# Shaping a minibinder against a ferredoxin-type protein

Our target is a 4Fe-4S ferredoxin-type domain-containing protein from Eubacteriales.

Target sequence: MKELFYPDKEKCIRCRWCAEICPMGVIDLTKDGYPTPVEEAFNLCINCGYCVDVCESAAFYHAVRKRNTTSKAAKKRLQRKREVNKLLGKPYKRL

Starting binder: GEEKEIKRMLNKIKAFFDPKTAEEMSKKERRELRRNIRRAKRFFKKHPEKGQEIAEETAEEFP

Structure prediction before any mutation:
């Protein structure tokens, strides 16, 4: 178990939705715009799988979760997270 | 005990992002979410093995 999650950079369209949706804020972005775990991500992840679910290009691999919802449901979850982000701030900093 | 409380906090966090929930949240509900996230993070930092155990259990209960 080497990494909590990683992107397939050939499939990833760098939309940032995985980083945006994460409730615990453990997904940051590289300077090139790809998802990368924060230092304590393995300890803070609640294994909800929202990051995998929201990735419509199927480019996001998580050690614990596989995609388990419809694209419509995942997008609605993202829209709801955006309302919460108005109080919490962005869940990522961009490396 | 404390483990049951952490499990409740995780379930409350997941409930806020449930697609079936009303889209608008009150200011009070958003502050409660922030508090639950902070509490969960503190527990996971102190007890990472137990925290991951609880997270895996809640993931199986609510996929």
């Amino acid at each position: 178990m080497k990494e909590l999650f990683y992107p397939d950079k050939e499939k990833c369209i760098r939309c940032r939705w995985c980083a945006e949706i994460c409730p615990m804020g453990v997904i940051d972005l590289t300077k090139d715009g790809y998802p990368t775990p924060v230092e304590e991500a393995f300890n803070l992840c609640i294994n909800c799988g929202y990051c995998v679910d929201v990735c419509e290009s199927a480019a996001f691999y998580h050690a614990v979760r596989k995609r388990n919802t419809t694209s419509k449901a995942a997008k609605k979850r993202l829209q709801r997270k955006r309302e919460v982000n108005k109080l919490l701030g962005k869940p990522y900093k961009r490396l | 005990g404390e483990e049951k409380e952490i499990k409740r906090m995780l379930n409350k966090i997941k409930a806020f992002f449930d697609p079936k929930t009303a889209e608008e949240m009150s200011k009070k509900e958003r502050r409660e979410l922030r508090r639950n996230i902070r509490r969960a993070k503190r527990f996971f930092k102190k007890h990472p093995e137990k925290g991951q155990e609880i997270a895996e259990e809640t993931a199986e209960e609510f996929p």

Every structure and binding outcome here comes from computation, and none is measured.

## 1. F17R

We begin with F17R, in the binder's first helix, where phenylalanine nestles against target P23, Y50, R77 and K81. The predicted grip loosens. No reliable bound arrangement emerges, plausibly because we have put a positive charge beside two others. The starting binder remains our parent sequence, and only an improvement will replace it.

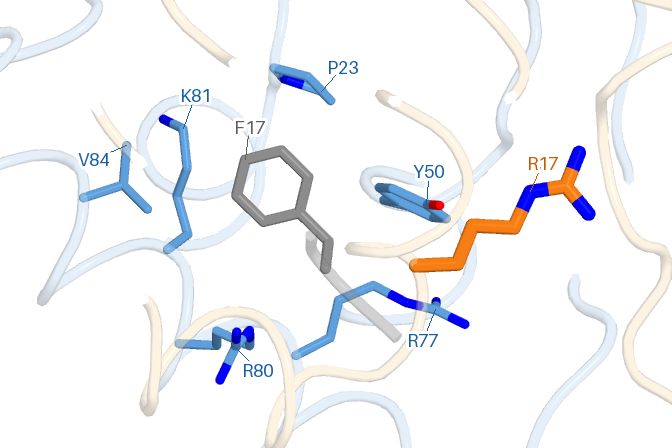
F17R overlaid on the parent's pose near target P23, Y50, R77 and K81, with the old side chain gray, the new one orange and target residues blue. Throughout, dashed lines are the polar contacts of just the one model drawn; a bond that most other predictions lack is treated as absent in the text.

## 2. F16E

Next door, F16E changes a residue whose backbone hydrogen-bonds to target R80. With glutamate in place, the binder is predicted to hold more loosely. Its placement becomes uncertain. Glutamate could make the same backbone bond, so the side chain itself probably matters.

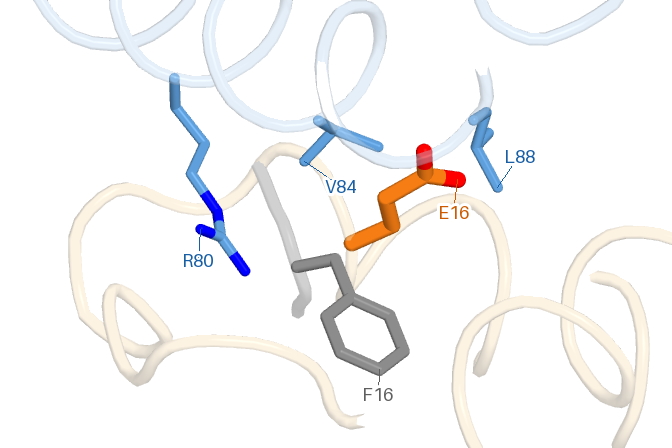
F16E with target R80, V84 and L88.

## 3. A55D

In the third helix, A55D replaces an alanine resting on target I46. So, variant versus parent sequence: the variant is expected to bind more weakly. It finds no convincing fit, perhaps because burying a charge against isoleucine is costly.

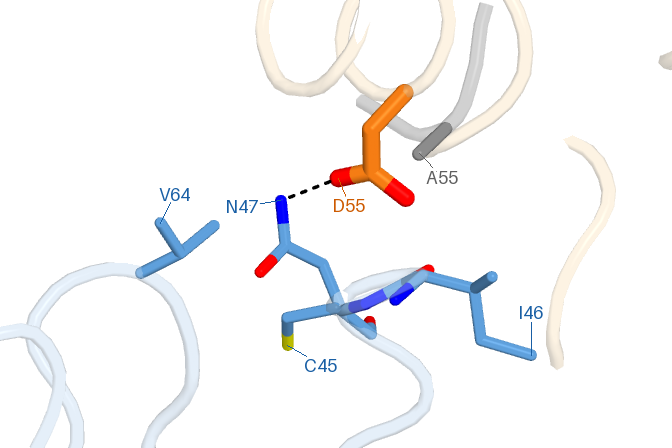
A55D with target C45, I46 and N47.

## 4. F17L

F17L takes us back to the ring lying against target P23, Y50, R77 and K81. This mutation makes predicted binding about the same, and F17 stays. Leucine keeps those partners and adds target R80, suggesting that hydrophobic bulk matters here more than aromaticity.

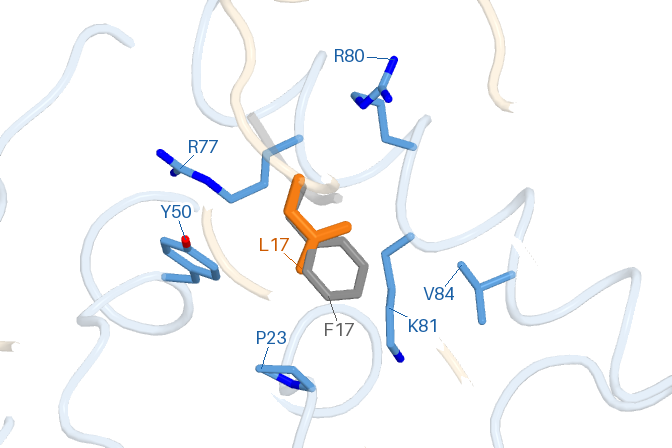
F17L with target P23, Y50, R77, R80 and K81.

## 5. K20D

K20D reverses a charge in the loop after the first helix, where lysine has no lasting target contact. Relative to the parent sequence, the modelled interaction is stronger, so we keep D20.

Aspartate has no steady partner either. Binder M25 gains contact with target E83, while binder E23 loses its backbone bond to target R80. A negative charge may suit this basic stretch of the target from a distance, but the contacts don't settle it.

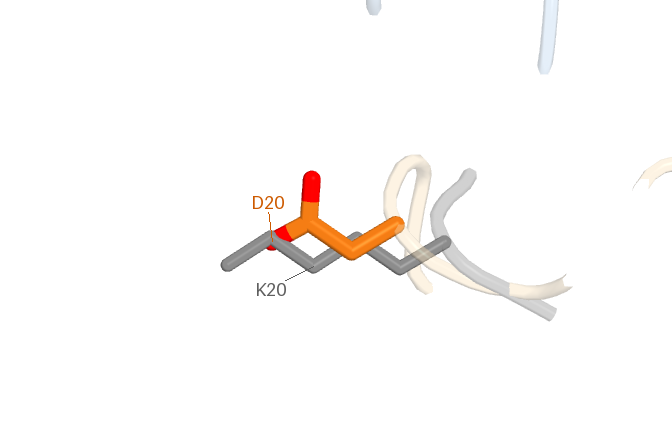
K20D, with no target residue near enough to draw.

## 6. F16D and M25Q

Now we pair F16D with M25Q. In this parent, F16 bonds to target R80 and leans on both R80 and V84, while loop residue M25 touches target R80 and E83. The prediction is a far looser binder, with no dependable pose. Both mutations remove nonpolar surface, a likely cause, though we cannot divide the blame.

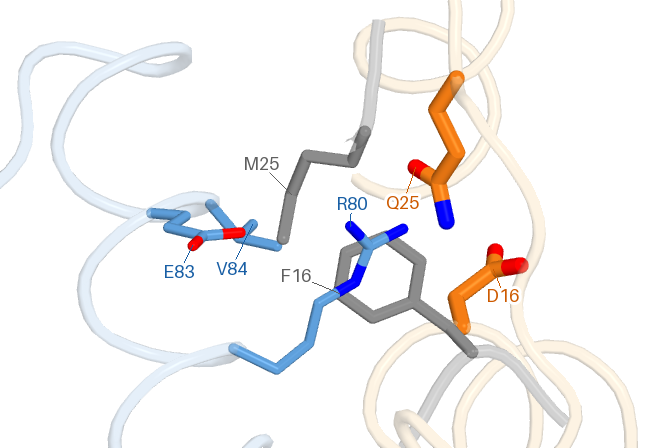
F16D and M25Q with target R80, E83 and V84.

## 7. L10D

L10D alters a first-helix leucine that sits against target I46. The computed grip is greatly loosened, and the binder cannot be placed with confidence. As in design 3, aspartate seems a poor neighbour for this isoleucine.

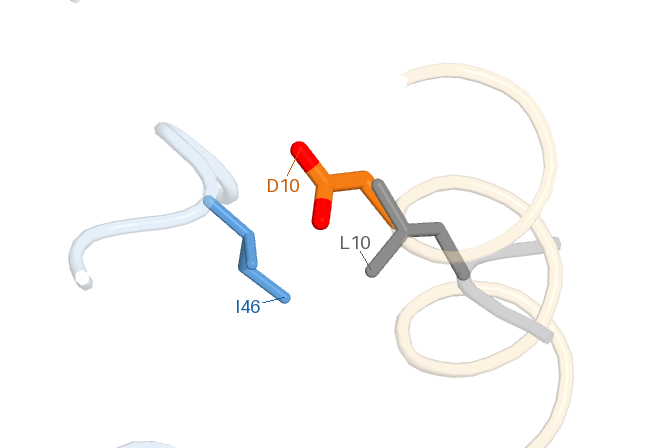
L10D with target I46.

## 8. R34K and A40V

The second helix receives R34K and A40V. The arginine touches target L88, and the alanine only grazes target M24. Once both mutations are in, the binder is predicted to bind more tightly, and both carry forward.

K34 lies against target L87 and L88 and hydrogen-bonds to the L87 backbone, while V40 settles onto target M24. Either closer fit could explain the gain, which comes despite lost contacts with target E83 and N43.

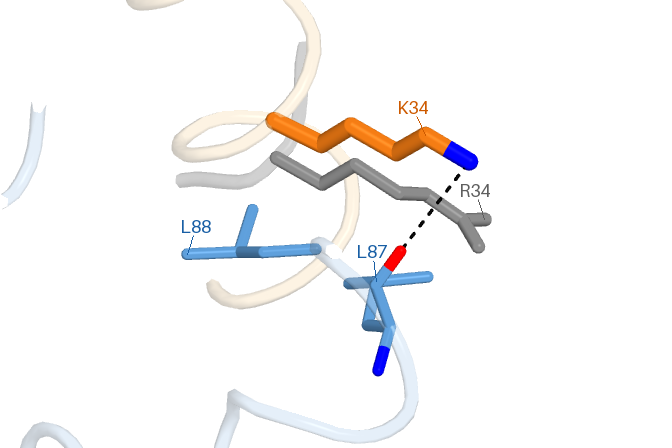
R34K with target L87 and L88.

## 9. K14F

K14F replaces a first-helix lysine that just brushes target Y50. So, against the parent sequence? They are predicted to bind about equally, and we leave K14 in place.

The new ring reaches target I46 and C48, but binder F62 loses contact with target C48 and Y50. Gains and losses may simply cancel.

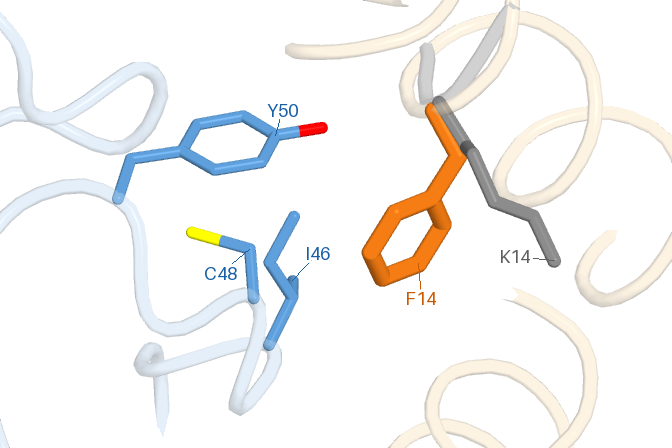
K14F with target I46, C48 and Y50.

## 10. F16Y and E23T

Consider F16Y with E23T. F16 touches target V84 and bonds to target R80, which loop residue E23 scarcely reaches. The pair makes predicted binding much weaker.

Y16 keeps the backbone bond but loses the V84 contact, and T23 stays marginal. The added hydroxyl may disturb a nonpolar fit, although E23T could contribute too.

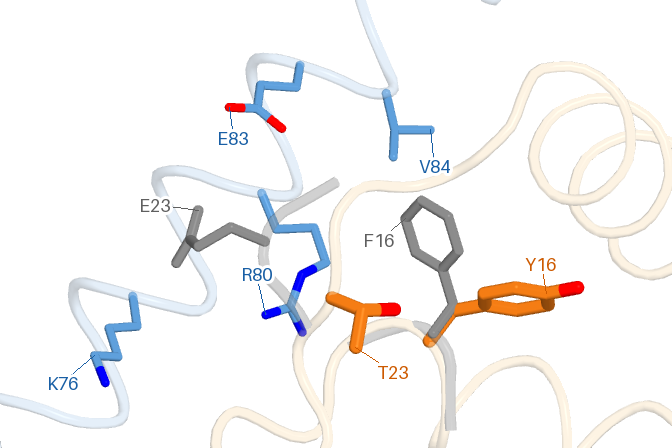
F16Y and E23T with target K76, R80, E83 and V84.

## 11. F62H

Near the binder's C-terminus, F62H changes a ring that covers target I46, C48 and Y50. Relative to the parent sequence, the predicted interaction is stronger, and H62 is retained.

Yet histidine makes no persistent contact. Instead, binder F17 gains target V84, binder P48 meets target N43, and binder Q52 bonds to the N43 backbone. Perhaps releasing the tail lets the helices seat better.

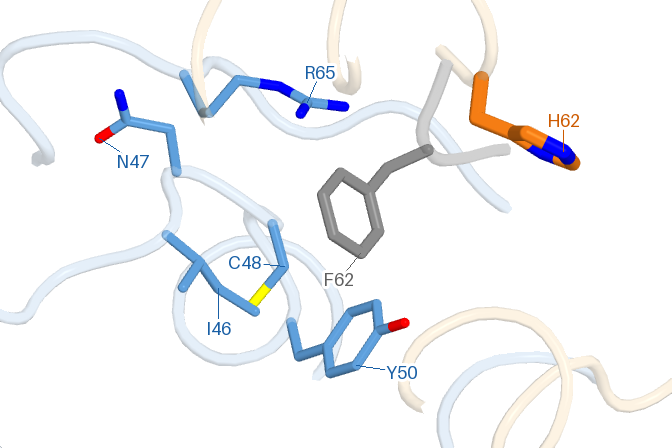
F62H with target I46, C48 and Y50.

## 12. L10F

L10F enlarges the leucine that meets target I46. The computed verdict is a binder likely far looser than its parent. No trustworthy pose appears. Being hydrophobic is apparently not enough here, and the ring may be too bulky.

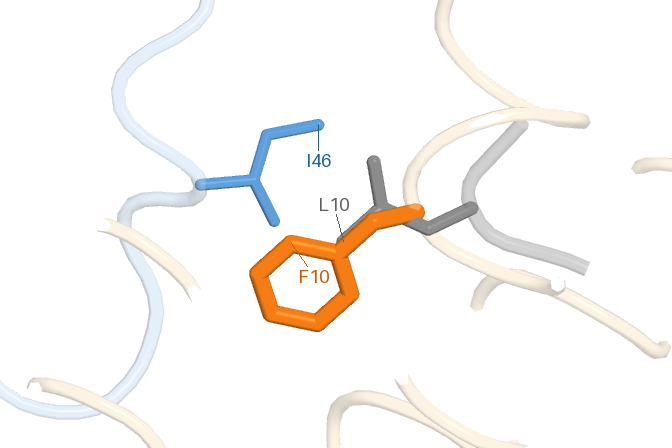
L10F with target I46.

## 13. P48I

Early in the third helix, P48I replaces a proline touching target N43. The modelled grip slackens sharply.

Isoleucine still touches N43, but among other shifts, binder Q52 loses its bond to the backbone of target F42. Proline's rigid ring may help position this helix.

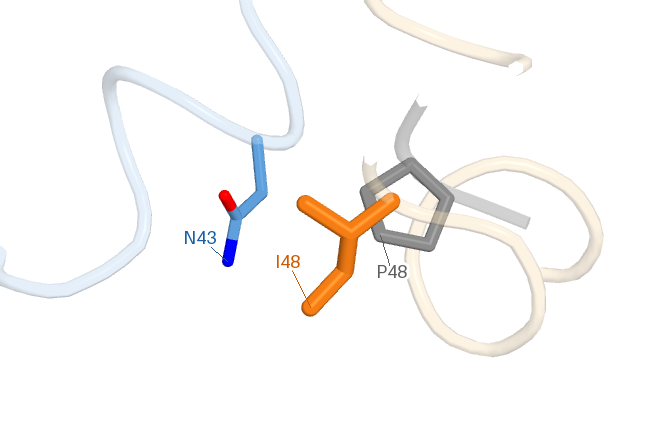
P48I with target N43.

## 14. L10I and A22Q

Here L10I changes the partner of target I46, and A22Q changes a loop alanine resting on target R80. With both in place, the binder is expected to hold more loosely.

I10 still meets I46, whereas Q22 has no steady contact and binder F16 stops packing against R80. A disturbed loop or isoleucine's different branching could be responsible.

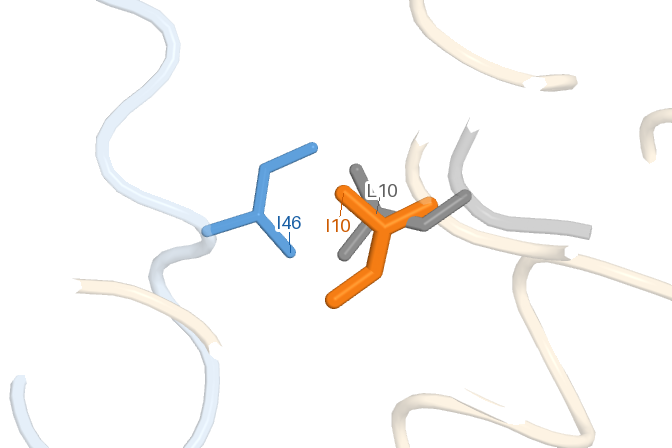
L10I with target I46.

## 15. L33M and F44L

L33M and F44L both fall in the second helix. L33 touches target V84, and F44 spans target N43, L44 and I46. Set against the parent sequence, this variant has weaker predicted binding.

M33 keeps V84, but the new leucine reaches only target L44. That shrunken footprint is the likelier cause, though neither mutation is tested alone.

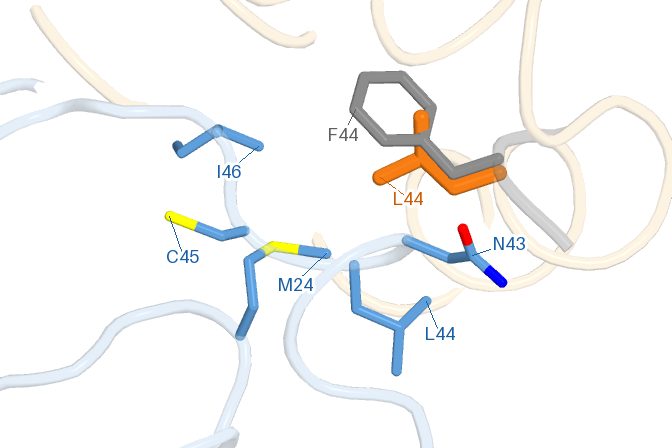
F44L with target N43, L44 and I46.

## 16. K14F, L33M and K45R

This design combines K14F, L33M and K45R. K14 now touches target C48, near the like charge of target R65. L33 rests on target V84, and second-helix K45 on target L44. Together, the mutations make predicted binding stronger, and all three carry forward.

F14 covers target I46 and C48 and removes a possible repulsion, M33 keeps V84, and R45 forms a salt bridge with target E40. That bridge is a tempting explanation, since K14F alone was neutral. But that parent still had F62 on the same patch, so we cannot assign the credit.

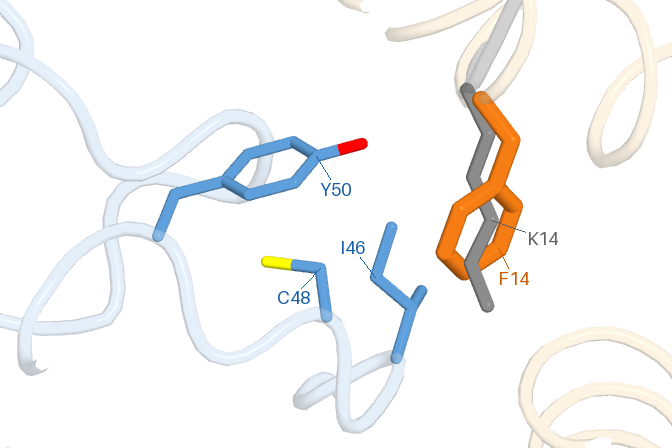
K14F with target I46, C48 and Y50.

## 17. T21Y and M33Y

T21Y and M33Y introduce two tyrosines. Loop residue T21 only skims target R80, while M33 lies on target V84. Relative to the parent sequence, the computed interaction is far weaker. Either ring might crowd the target's helix, but without a credible pose we cannot say which.

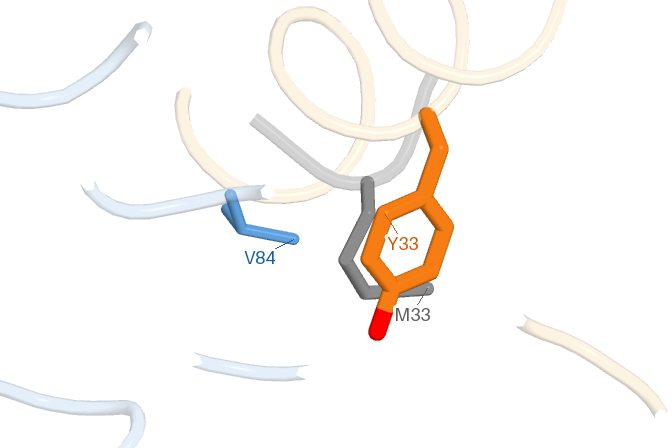
M33Y overlaid on the parent's pose beside target V84.

## 18. K34Y

K34Y replaces the lysine that contacts target L87 and L88 and bonds to the L87 backbone. The prediction points to a looser binder, so K34 stays. Tyrosine retains only L88, suggesting that a flexible chain with a hydrogen-bonding tip suits this site better.

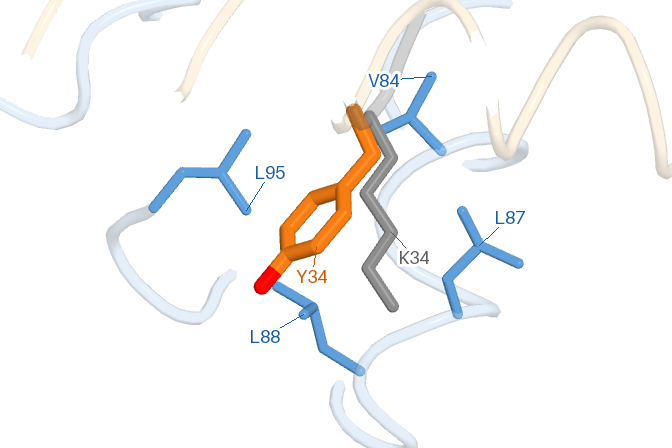
K34Y with target V84, L87 and L88.

## What this target wants

Our best is design 16, predicted to bind far better than the start. It carries K14F, K20D, L33M, R34K, A40V, K45R and F62H.

Final binder: GEEKEIKRMLNKIFAFFDPDTAEEMSKKERREMKRNIRRVKRFFRKHPEKGQEIAEETAEEHP

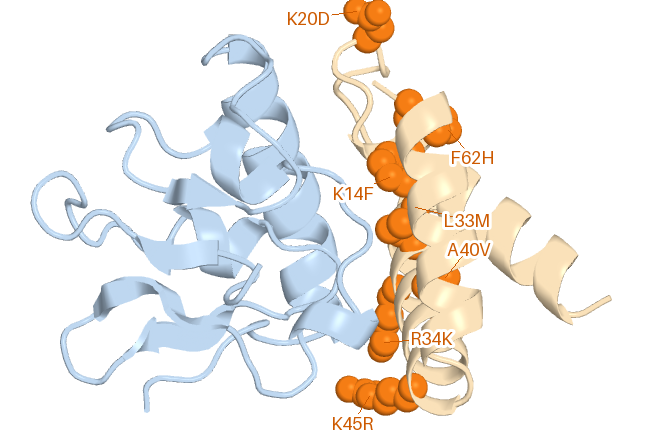
The final complex, with the target pale blue, the binder pale orange and side chains that differ from the start as orange spheres.

The predictions favor well-fitted nonpolar residues around target I46: leucine at binder position 10, phenylalanine at 14 and 44, and alanine at 55. Along the target helix bearing R77, R80 and V84, they favor phenylalanine at 16, phenylalanine or leucine at 17, and methionine or leucine at 33.

Around that core, the preferred binder has K34 bonding to the backbone of target L87, V40 against target M24, and R45 paired with target E40, though each arrived alongside other mutations. It keeps P48 and the hydrogen bonds from Q52 to the target backbone. Aspartate at 20 and histidine at 62 are favored even without steady contacts.

Finally, the predictions argue against aspartate beside target I46, polar replacements at binder position 16, arginine at 17, a bulky ring at 10 or 34, and trading the proline at 48 for isoleucine.